Mutating a nanobody against a Paenibacillus hydrolase

The target is a Zn-dependent hydroxyacylglutathione hydrolase from Paenibacillus, possibly a single domain of it.

Target sequence: MTAREMHAQEVAMKAIDREELFILDVRNPSDFEEWKIEGRNFQLLNIPYFDLIDGVEEILDQIPSELEVLVVCAKEGSSIMVADMLAEQGRSVAYLKGGMKAGANILYR

Starting nanobody, numbered sequentially along the chain: EVQLVESGGGLVQAGGSLGLSCSASGLILSDYITGWYRQAPGKQREFVARIFKSGVTLYADTVKGRFTISRDNAKNTVYLQMNSLKPEDTAVYYCSSVRGDEGRYWGQGTLVTVSS

The two are predicted to dock like this:
């Protein structure tokens, strides 16, 4: 499995530089509604991990195959698992180190 | 035996509304990811809307804001409410359910025709 680790500093720089990034947020919708990673050219999709336990096939048509996908959760356990599932499906994938909790200091603005 | 049965298709004027139903037997829809797909004449079947086990929903960009997918667990039925219909929404609409490696179930389809 081949998902790479991405740190909040890299995400912040991508937002500042207006880079494209696809973010799959696997937290519950209430956490996503409260706050989320945003960037001018970022695409976001929120599907809770519970809906993905059996695989990611049903969301693949929503995920561009030409963009790196950043998977995030509150910490990082669920995001690593989902990122590995996506990598098995041929996507270029990263997970956020330490999740939304660790990244909040840098990304919440 | 698993069976998905669509109903509610018909002829409607552009700008009108139509509600589709997908009733299931032989499976409990709250354990499945269930969605609506459509196929217009001469075109490939395309995704319309999907409801996940948690109740989270997804929509194709072409129907966002106009269509609403929902599920009634007590009736074991998934619905598609279609508003502000356009001639390009004309298609056979299929209900489909999937869970893990079990394979995908399909209904027989219901025809929706939107006239100008």

Every structure and binding effect described here comes from computer prediction, with nothing measured.

Step 1 makes K53→M in the nanobody's CDR2, where the lysine forms a salt bridge with target D54 and a backbone hydrogen bond to target D51. Can this variant out-bind the starting design in the predictions?

Result: No, it falls far short, and the starting design remains the current lead. The complex cannot be modelled reliably. Methionine cannot form the salt bridge, which this version of the nanobody may depend on.

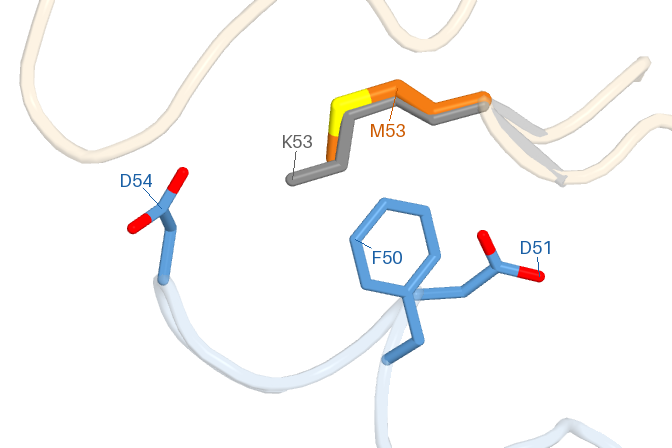
K53→M laid onto the earlier design's pose near target F50, D51 and D54, with the old side chain gray, the new one orange and target residues blue. Dashes in these pictures mark polar contacts in a single prediction; the discussion ignores those that don't recur across predictions.

Step 2 pairs T57→I in CDR2 with E102→L in CDR3. Neither original residue keeps a steady contact with the target. What do these mutations do to predicted affinity?

Result: They raise it, and both are carried forward. Neither new residue settles against the target, so contacts do not explain the gain. Removing a negative charge near an acidic surface could help, but neither mutation can be credited alone.

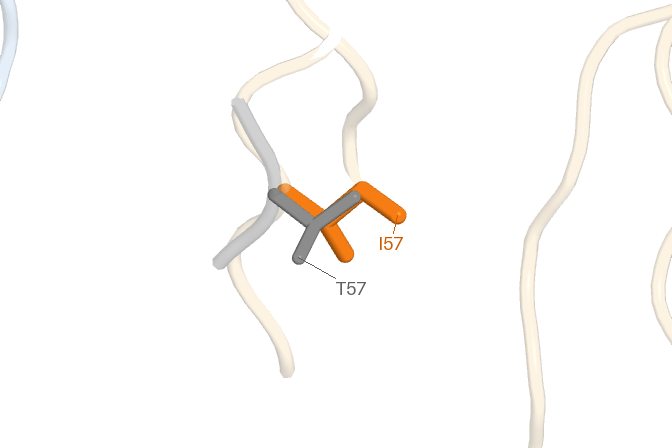
T57→I, with no target residue close enough to be drawn.

Step 3 makes S54→K in CDR2. The serine hydrogen-bonds to target D51, on a helix, through both its backbone and its hydroxyl. Can the mutation be regarded as beneficial for modelled binding?

Result: No, it is highly detrimental and is dropped. No dependable binding pose emerges. Although lysine complements aspartate in charge, it is probably too long for a spot where a small hydroxyl meets the target at close range.

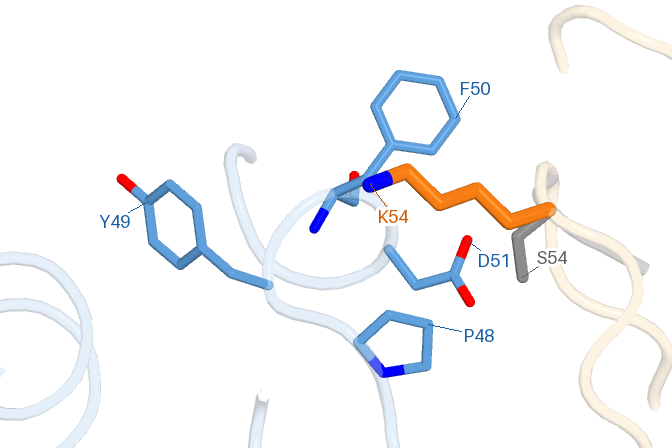
S54→K laid onto the earlier design's pose, beside target P48, Y49, F50 and D51.

Step 4 makes F52→L in CDR2, where the ring rests against target D51, E58 and I59. Does this raise predicted binding?

Result: It doesn't; binding is about flat, and the current lead keeps F52. Leucine touches target I47, D51 and I59. A somewhat smaller hydrophobic side chain seems able to cover this patch, so an aromatic ring may not be essential.

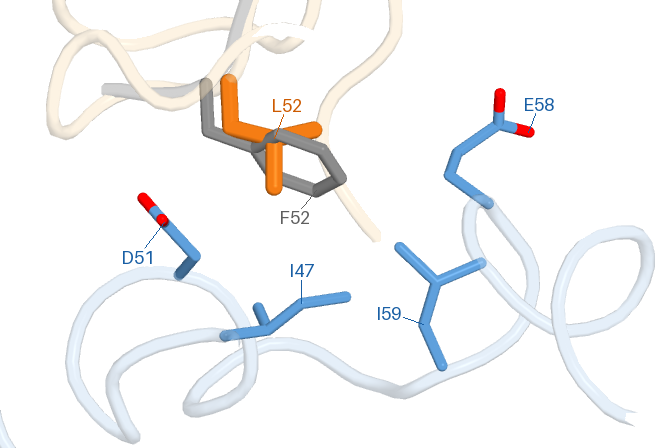
F52→L among target I47, D51, E58 and I59.

Step 5 makes G100→R in CDR3, where the glycine just grazes target D54. If the budget covers only variants predicted to improve binding, does this one qualify?

Result: It doesn't; predicted binding goes down sharply, and the glycine stays. The nanobody has no trustworthy placement on the target. Despite the nearby acid, a large side chain may not fit, or the loop may need glycine's flexibility.

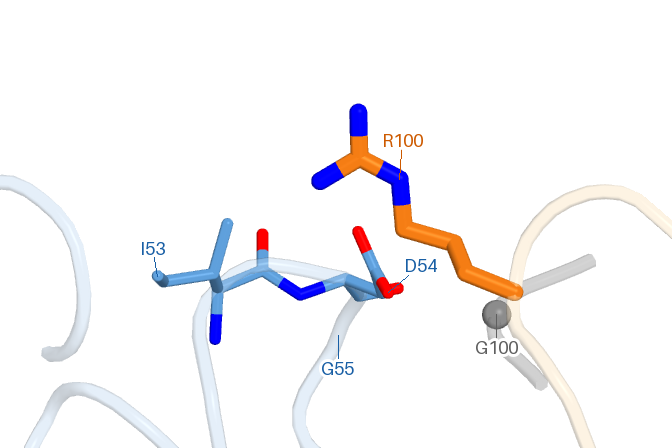
G100→R laid onto the earlier design's pose, near target I53, D54 and G55.

Step 6 makes F52→W, enlarging the nanobody ring that lies against target D51, E58 and I59. Is this variant expected to out-bind the current lead?

Result: No, it falls far short and is set aside. Its pose is too uncertain to read contacts from. Since leucine is tolerated here, the likely problem is that tryptophan's double ring exceeds the available space.

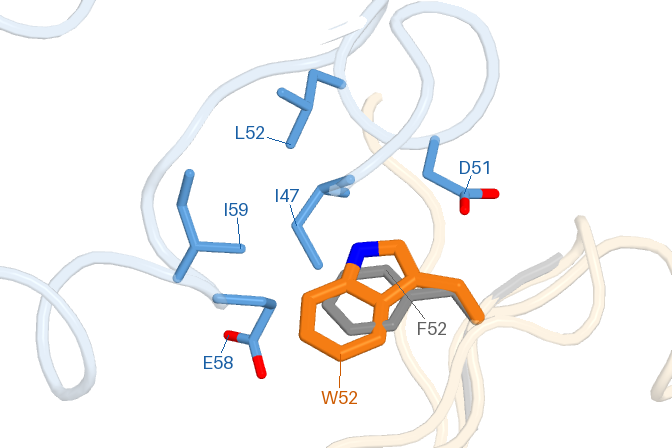
F52→W laid onto the earlier design's pose, among target I47, D51, L52, E58 and I59.

Step 7 makes V56→S in CDR2, where the valine sits against P48 in a target loop. What does this do to modelled affinity?

Result: It lowers it greatly, so V56 is retained. No convincing complex forms. Serine is smaller, polar and unbranched, and it probably cannot replace the nonpolar contact between valine and the proline ring.

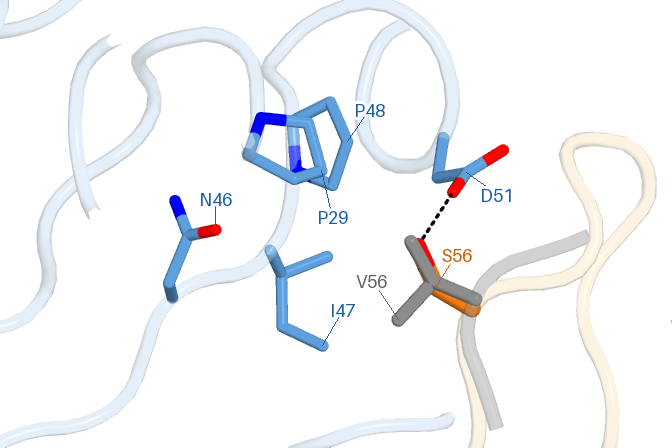
V56→S with target P29, N46, I47, P48 and D51.

Step 8 makes V98→G in CDR3, removing a side chain that leans on target E58. Can this be regarded as beneficial for predicted engagement of the target?

Result: Yes, it is beneficial, and the variant becomes the current lead. Glycine only brushes target E58, while the neighboring nanobody R99 now lies against target D54. Less bulk and a freer backbone may let CDR3 settle with its arginine toward the acidic loop.

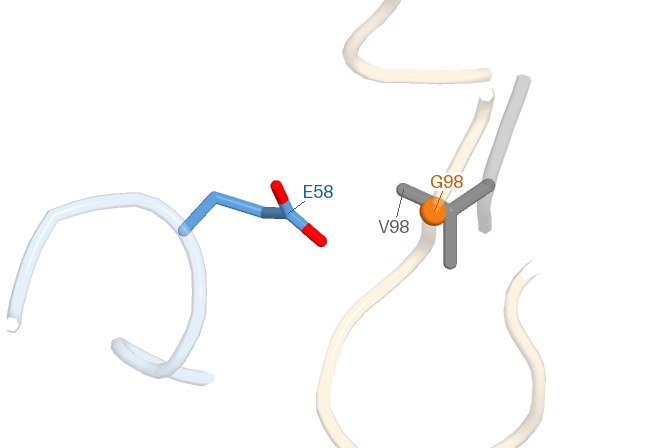
V98→G beside target E58.

Step 9 makes V56→T, again at the nanobody valine that touches target P48. Is binding predicted to rise?

Result: It isn't; binding is roughly flat, and the valine stays. Threonine keeps the contact with P48 and adds a hydrogen bond to target D51, which may only repay the cost of taking a hydroxyl out of water. Set beside serine, it suggests that a branched shape with a methyl group is what matters.

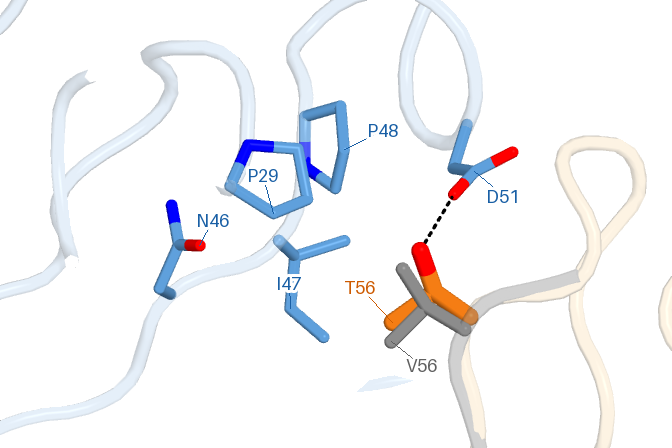
V56→T with target P29, N46, I47, P48 and D51.

Step 10 makes G100→Y. In the current lead this CDR3 glycine lightly touches target D54, G55 and E57. With budget only for predicted improvements, does the variant qualify?

Result: It doesn't; predicted binding falls steeply, and G100 is kept. The modelling gives no reliable pose. Tyrosine and arginine differ in chemistry but are both large, which points to a need for smallness or flexibility where the two loops meet.

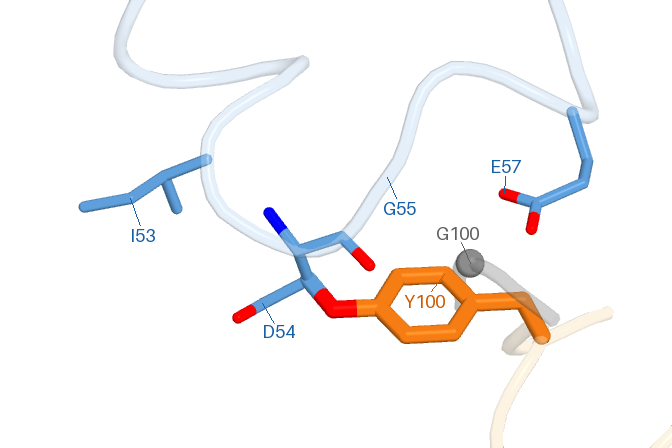
G100→Y near target I53, D54, G55 and E57.

Step 11 makes K53→M on the current lead, which carries T57→I, V98→G and E102→L. Here the lysine hydrogen-bonds to the backbone of target F50, forms a salt bridge with target D54, and meets target D51 through close contact and its own backbone hydrogen bond. Can the variant out-bind the current lead in the predictions?

Result: Yes, it can, and it takes over as the current lead. Methionine keeps both interactions with D51 while giving up the salt bridge and the bond to F50. This reverses step 1, so the mutation's effect depends on the rest of the nanobody. Perhaps, with nanobody R99 now attending to target D54, the lysine's charge is dispensable and a nonpolar chain sits more comfortably.

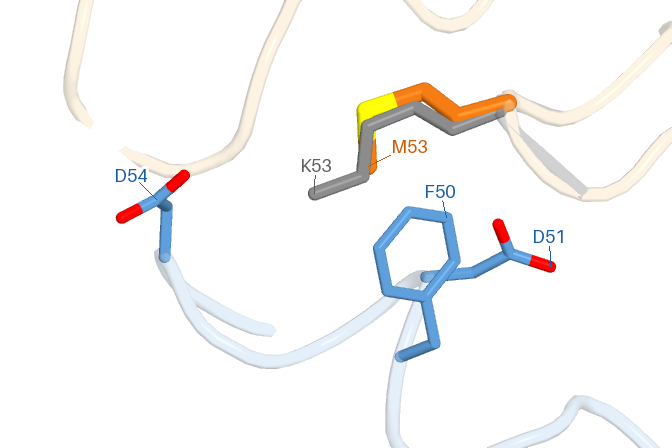
K53→M beside target F50, D51 and D54.

Step 12 combines F52→Q and S54→A in CDR2. The phenylalanine contacts target I47, D51 and I59, and the serine hydrogen-bonds to D51 through backbone and side chain. What does the pair do to computed affinity?

Result: It lowers it severely, and neither mutation is kept. The nanobody cannot be placed with confidence. Glutamine brings a polar group to a largely hydrophobic patch and alanine lacks the hydroxyl, so either or both could be responsible.

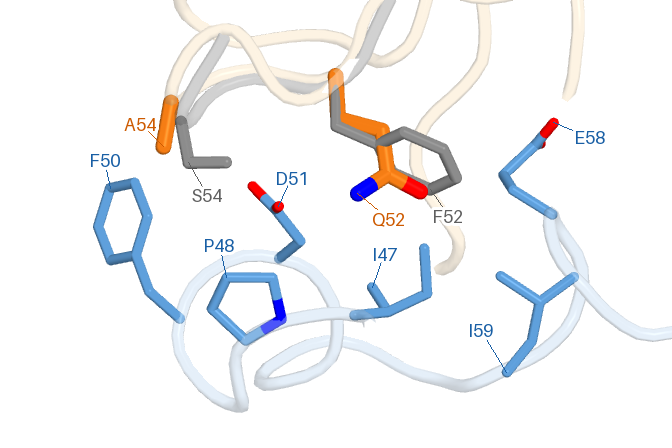
F52→Q and S54→A laid onto the earlier design's pose, with target I47, P48, F50, D51, E58 and I59.

Step 13 makes R50→F in CDR2. The arginine forms a salt bridge with target D61 and a hydrogen bond to the backbone of target E58. Can this be regarded as beneficial for modelled binding?

Result: No, it is detrimental, and R50 stays. The ring lies against target E58 but makes neither polar interaction. Elsewhere, nanobody F47 reaches target Q62, nanobody M53 reaches target F50, and nanobody R99 gains a backbone hydrogen bond to target E58. These apparently do not make up for losing a well-placed positive charge.

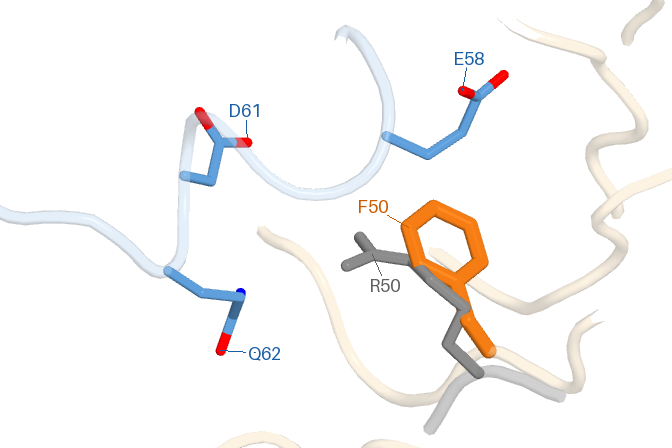
R50→F with target E58, D61 and Q62.

Step 14 makes L58→N in CDR2, where the leucine covers L45 and I47 on a target strand and also touches target Q62. Does this raise predicted binding?

Result: It doesn't; it lowers it by a wide margin, and the leucine is retained. Asparagine touches and hydrogen-bonds to Q62 but leaves L45 and I47. Nanobody F47 and R50 also engage target Q62, and nanobody R104 settles against target E58. The added contacts seem a poor exchange for covering the hydrophobic strand.

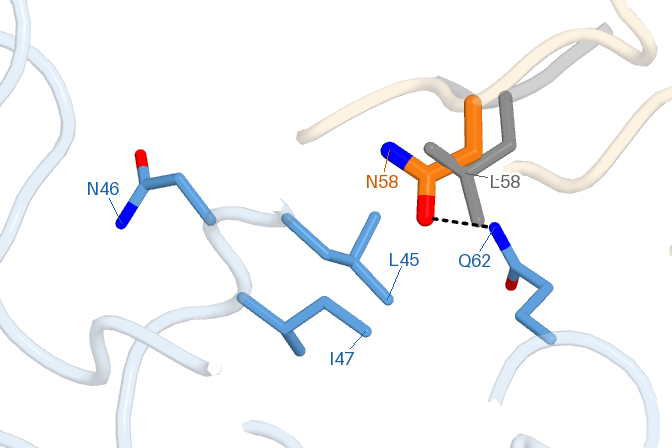
L58→N with target L45, N46, I47 and Q62.

Step 15 makes S54→T, adding a methyl group to the nanobody serine whose backbone and hydroxyl bond to target D51. If only predicted gains in binding are funded, does it qualify?

Result: It doesn't; predicted binding drops heavily, so the serine stays. Threonine holds no steady contact with the target despite having a hydroxyl. Together with the lysine variant, this suggests a site too tight for anything larger than serine.

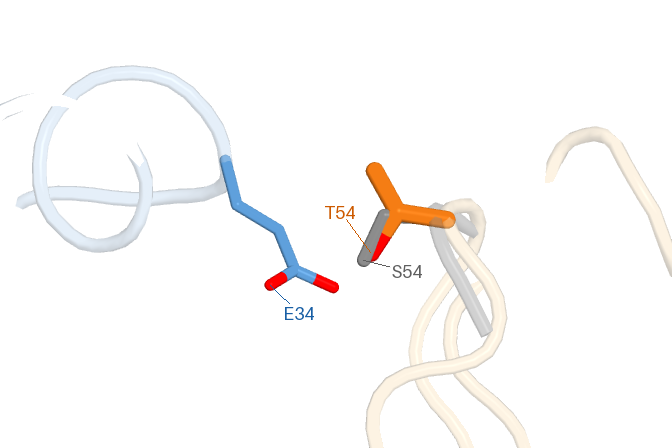
S54→T with the old binder laid onto the new pose and target E34 drawn.

Step 16 makes D101→K in CDR3. The aspartate's backbone hydrogen-bonds to target E57, and its negative charge sits close to that same glutamate. Is this variant predicted to out-bind the current lead?

Result: Yes, it is, and it becomes the current lead. Lysine forms a salt bridge with E88 on a target helix, and its backbone bonds to the backbone of target D54. Nanobody M53 also gains contact with target F50, and nanobody L102 with target D54. The charge reversal probably helps by turning a repulsion into an attraction.

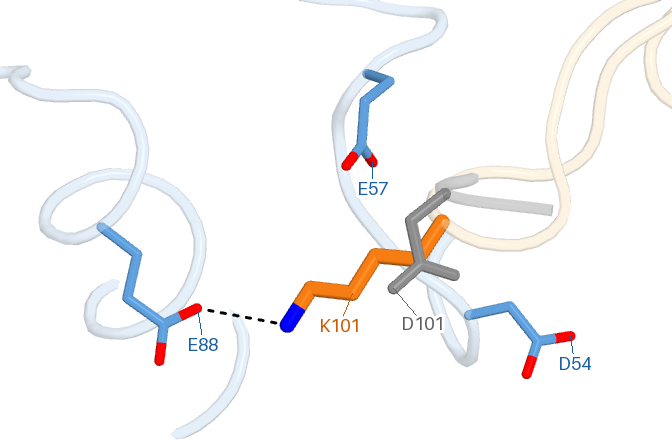
D101→K with target D54, E57 and E88.

Step 17 makes M53→T. The nanobody methionine lies along target F50 and D51, with a backbone hydrogen bond to D51. What does this do to expected affinity?

Result: It lowers it, and M53 is kept. Threonine hydrogen-bonds to D51 but no longer touches F50. Nanobody K101 gains a backbone hydrogen bond to target E57, while nanobody L102 loses target D54. The short polar side chain probably cannot replace methionine's reach across the helix.

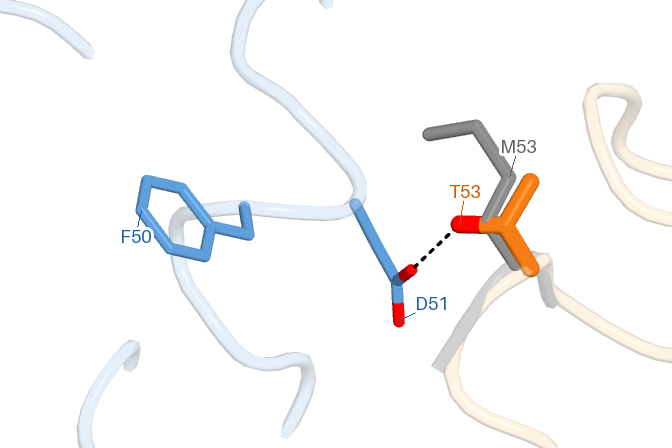
M53→T beside target F50 and D51.

Step 18 combines M53→F and L58→S in CDR2. The methionine touches target F50 and D51 and bonds to D51 through its backbone, while the leucine covers target L45, I47 and Q62. Can the pair be regarded as beneficial for predicted binding?

Result: No, it is strongly detrimental, and both are discarded. Phenylalanine still touches F50 and D51 but loses the backbone bond. Serine leaves the strand and, like nanobody R50, hydrogen-bonds to target Q62, while nanobody L102 loses target D54. The resemblance to step 14 makes the missing leucine a suspect, though the phenylalanine's share is unknown.

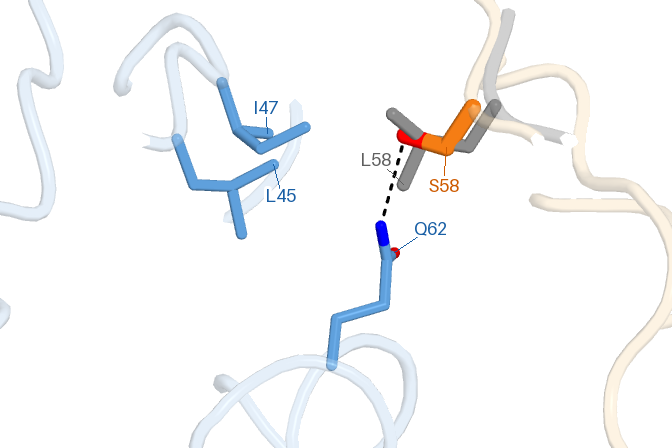
L58→S with target L45, I47 and Q62.

Step 19 combines I33→L in CDR1 with F52→L in CDR2. The isoleucine rests on target E58, and the phenylalanine on target I47, D51 and I59. Is binding predicted to rise?

Result: It isn't; it falls, and the current lead stands. L33 still touches target E58, but L52 keeps only I47 and D51. Nanobody Y37 gains a hydrogen bond to target D61 and nanobody G100 a backbone bond to target E58, while nanobody L58 loses target L45 and nanobody K101 loses its salt bridge with target E88. The nanobody seems to shift slightly. F52→L was neutral on an earlier lead, but that does not establish I33→L as the cause.

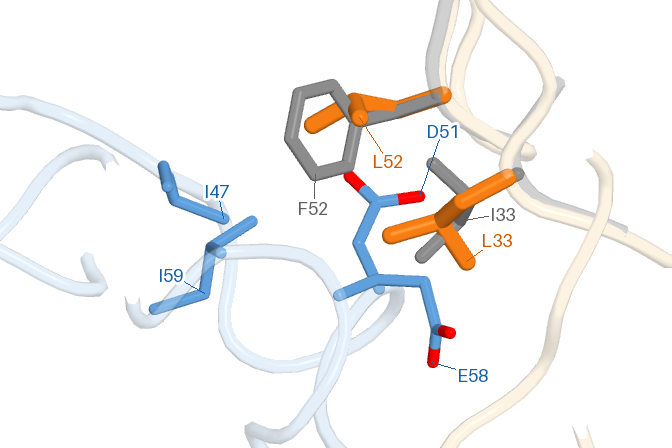
F52→L and I33→L with target I47, D51, E58 and I59.

The best design overall comes from step 16 and carries K53→M, T57→I, V98→G, D101→K and E102→L. It has a confidently modelled interface and is predicted to bind far better than the starting nanobody.

Final sequence: EVQLVESGGGLVQAGGSLGLSCSASGLILSDYITGWYRQAPGKQREFVARIFMSGVILYADTVKGRFTISRDNAKNTVYLQMNSLKPEDTAVYYCSSGRGKLGRYWGQGTLVTVSS

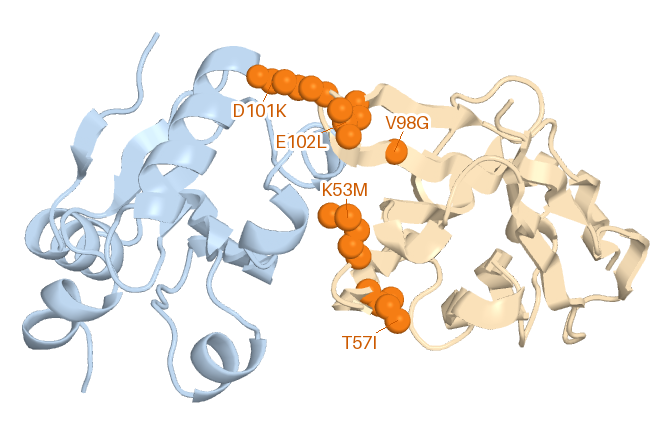
The whole final complex, with the target pale blue, the nanobody pale orange and the side chains that differ from the start as orange spheres.

So what does this target want from a binder? The predictions favor a closely fitted, mostly hydrophobic CDR2. They prefer nanobody L58 over target L45 and I47, a phenylalanine-sized nonpolar residue at nanobody position 52 against target I47 and I59, and a branched valine or threonine at 56 against target P48. Nanobody S54 supplies a small hydroxyl for target D51. Methionine at nanobody position 53 suits target F50 and D51, but its advantage appears only after the earlier mutations are in place.

Around this core, the predictions favor positive charges facing the target's acids: nanobody R50 with target D61, R99 with D54, K101 with E88 and R104 with E58. Glycines at nanobody positions 98 and 100 appear to let CDR3 fit, with nanobody L102 resting on target D54 and nanobody I33 on target E58.

They disfavor extra bulk at nanobody positions 52, 54 and 100, serine at 56, small polar residues at 53 and 58, loss of the arginine at 50, and an acid at 101. Even on this acidic surface, an added positive charge is predicted to help only where it fits, and a new hydrogen bond does not appear to repay lost hydrophobic contact.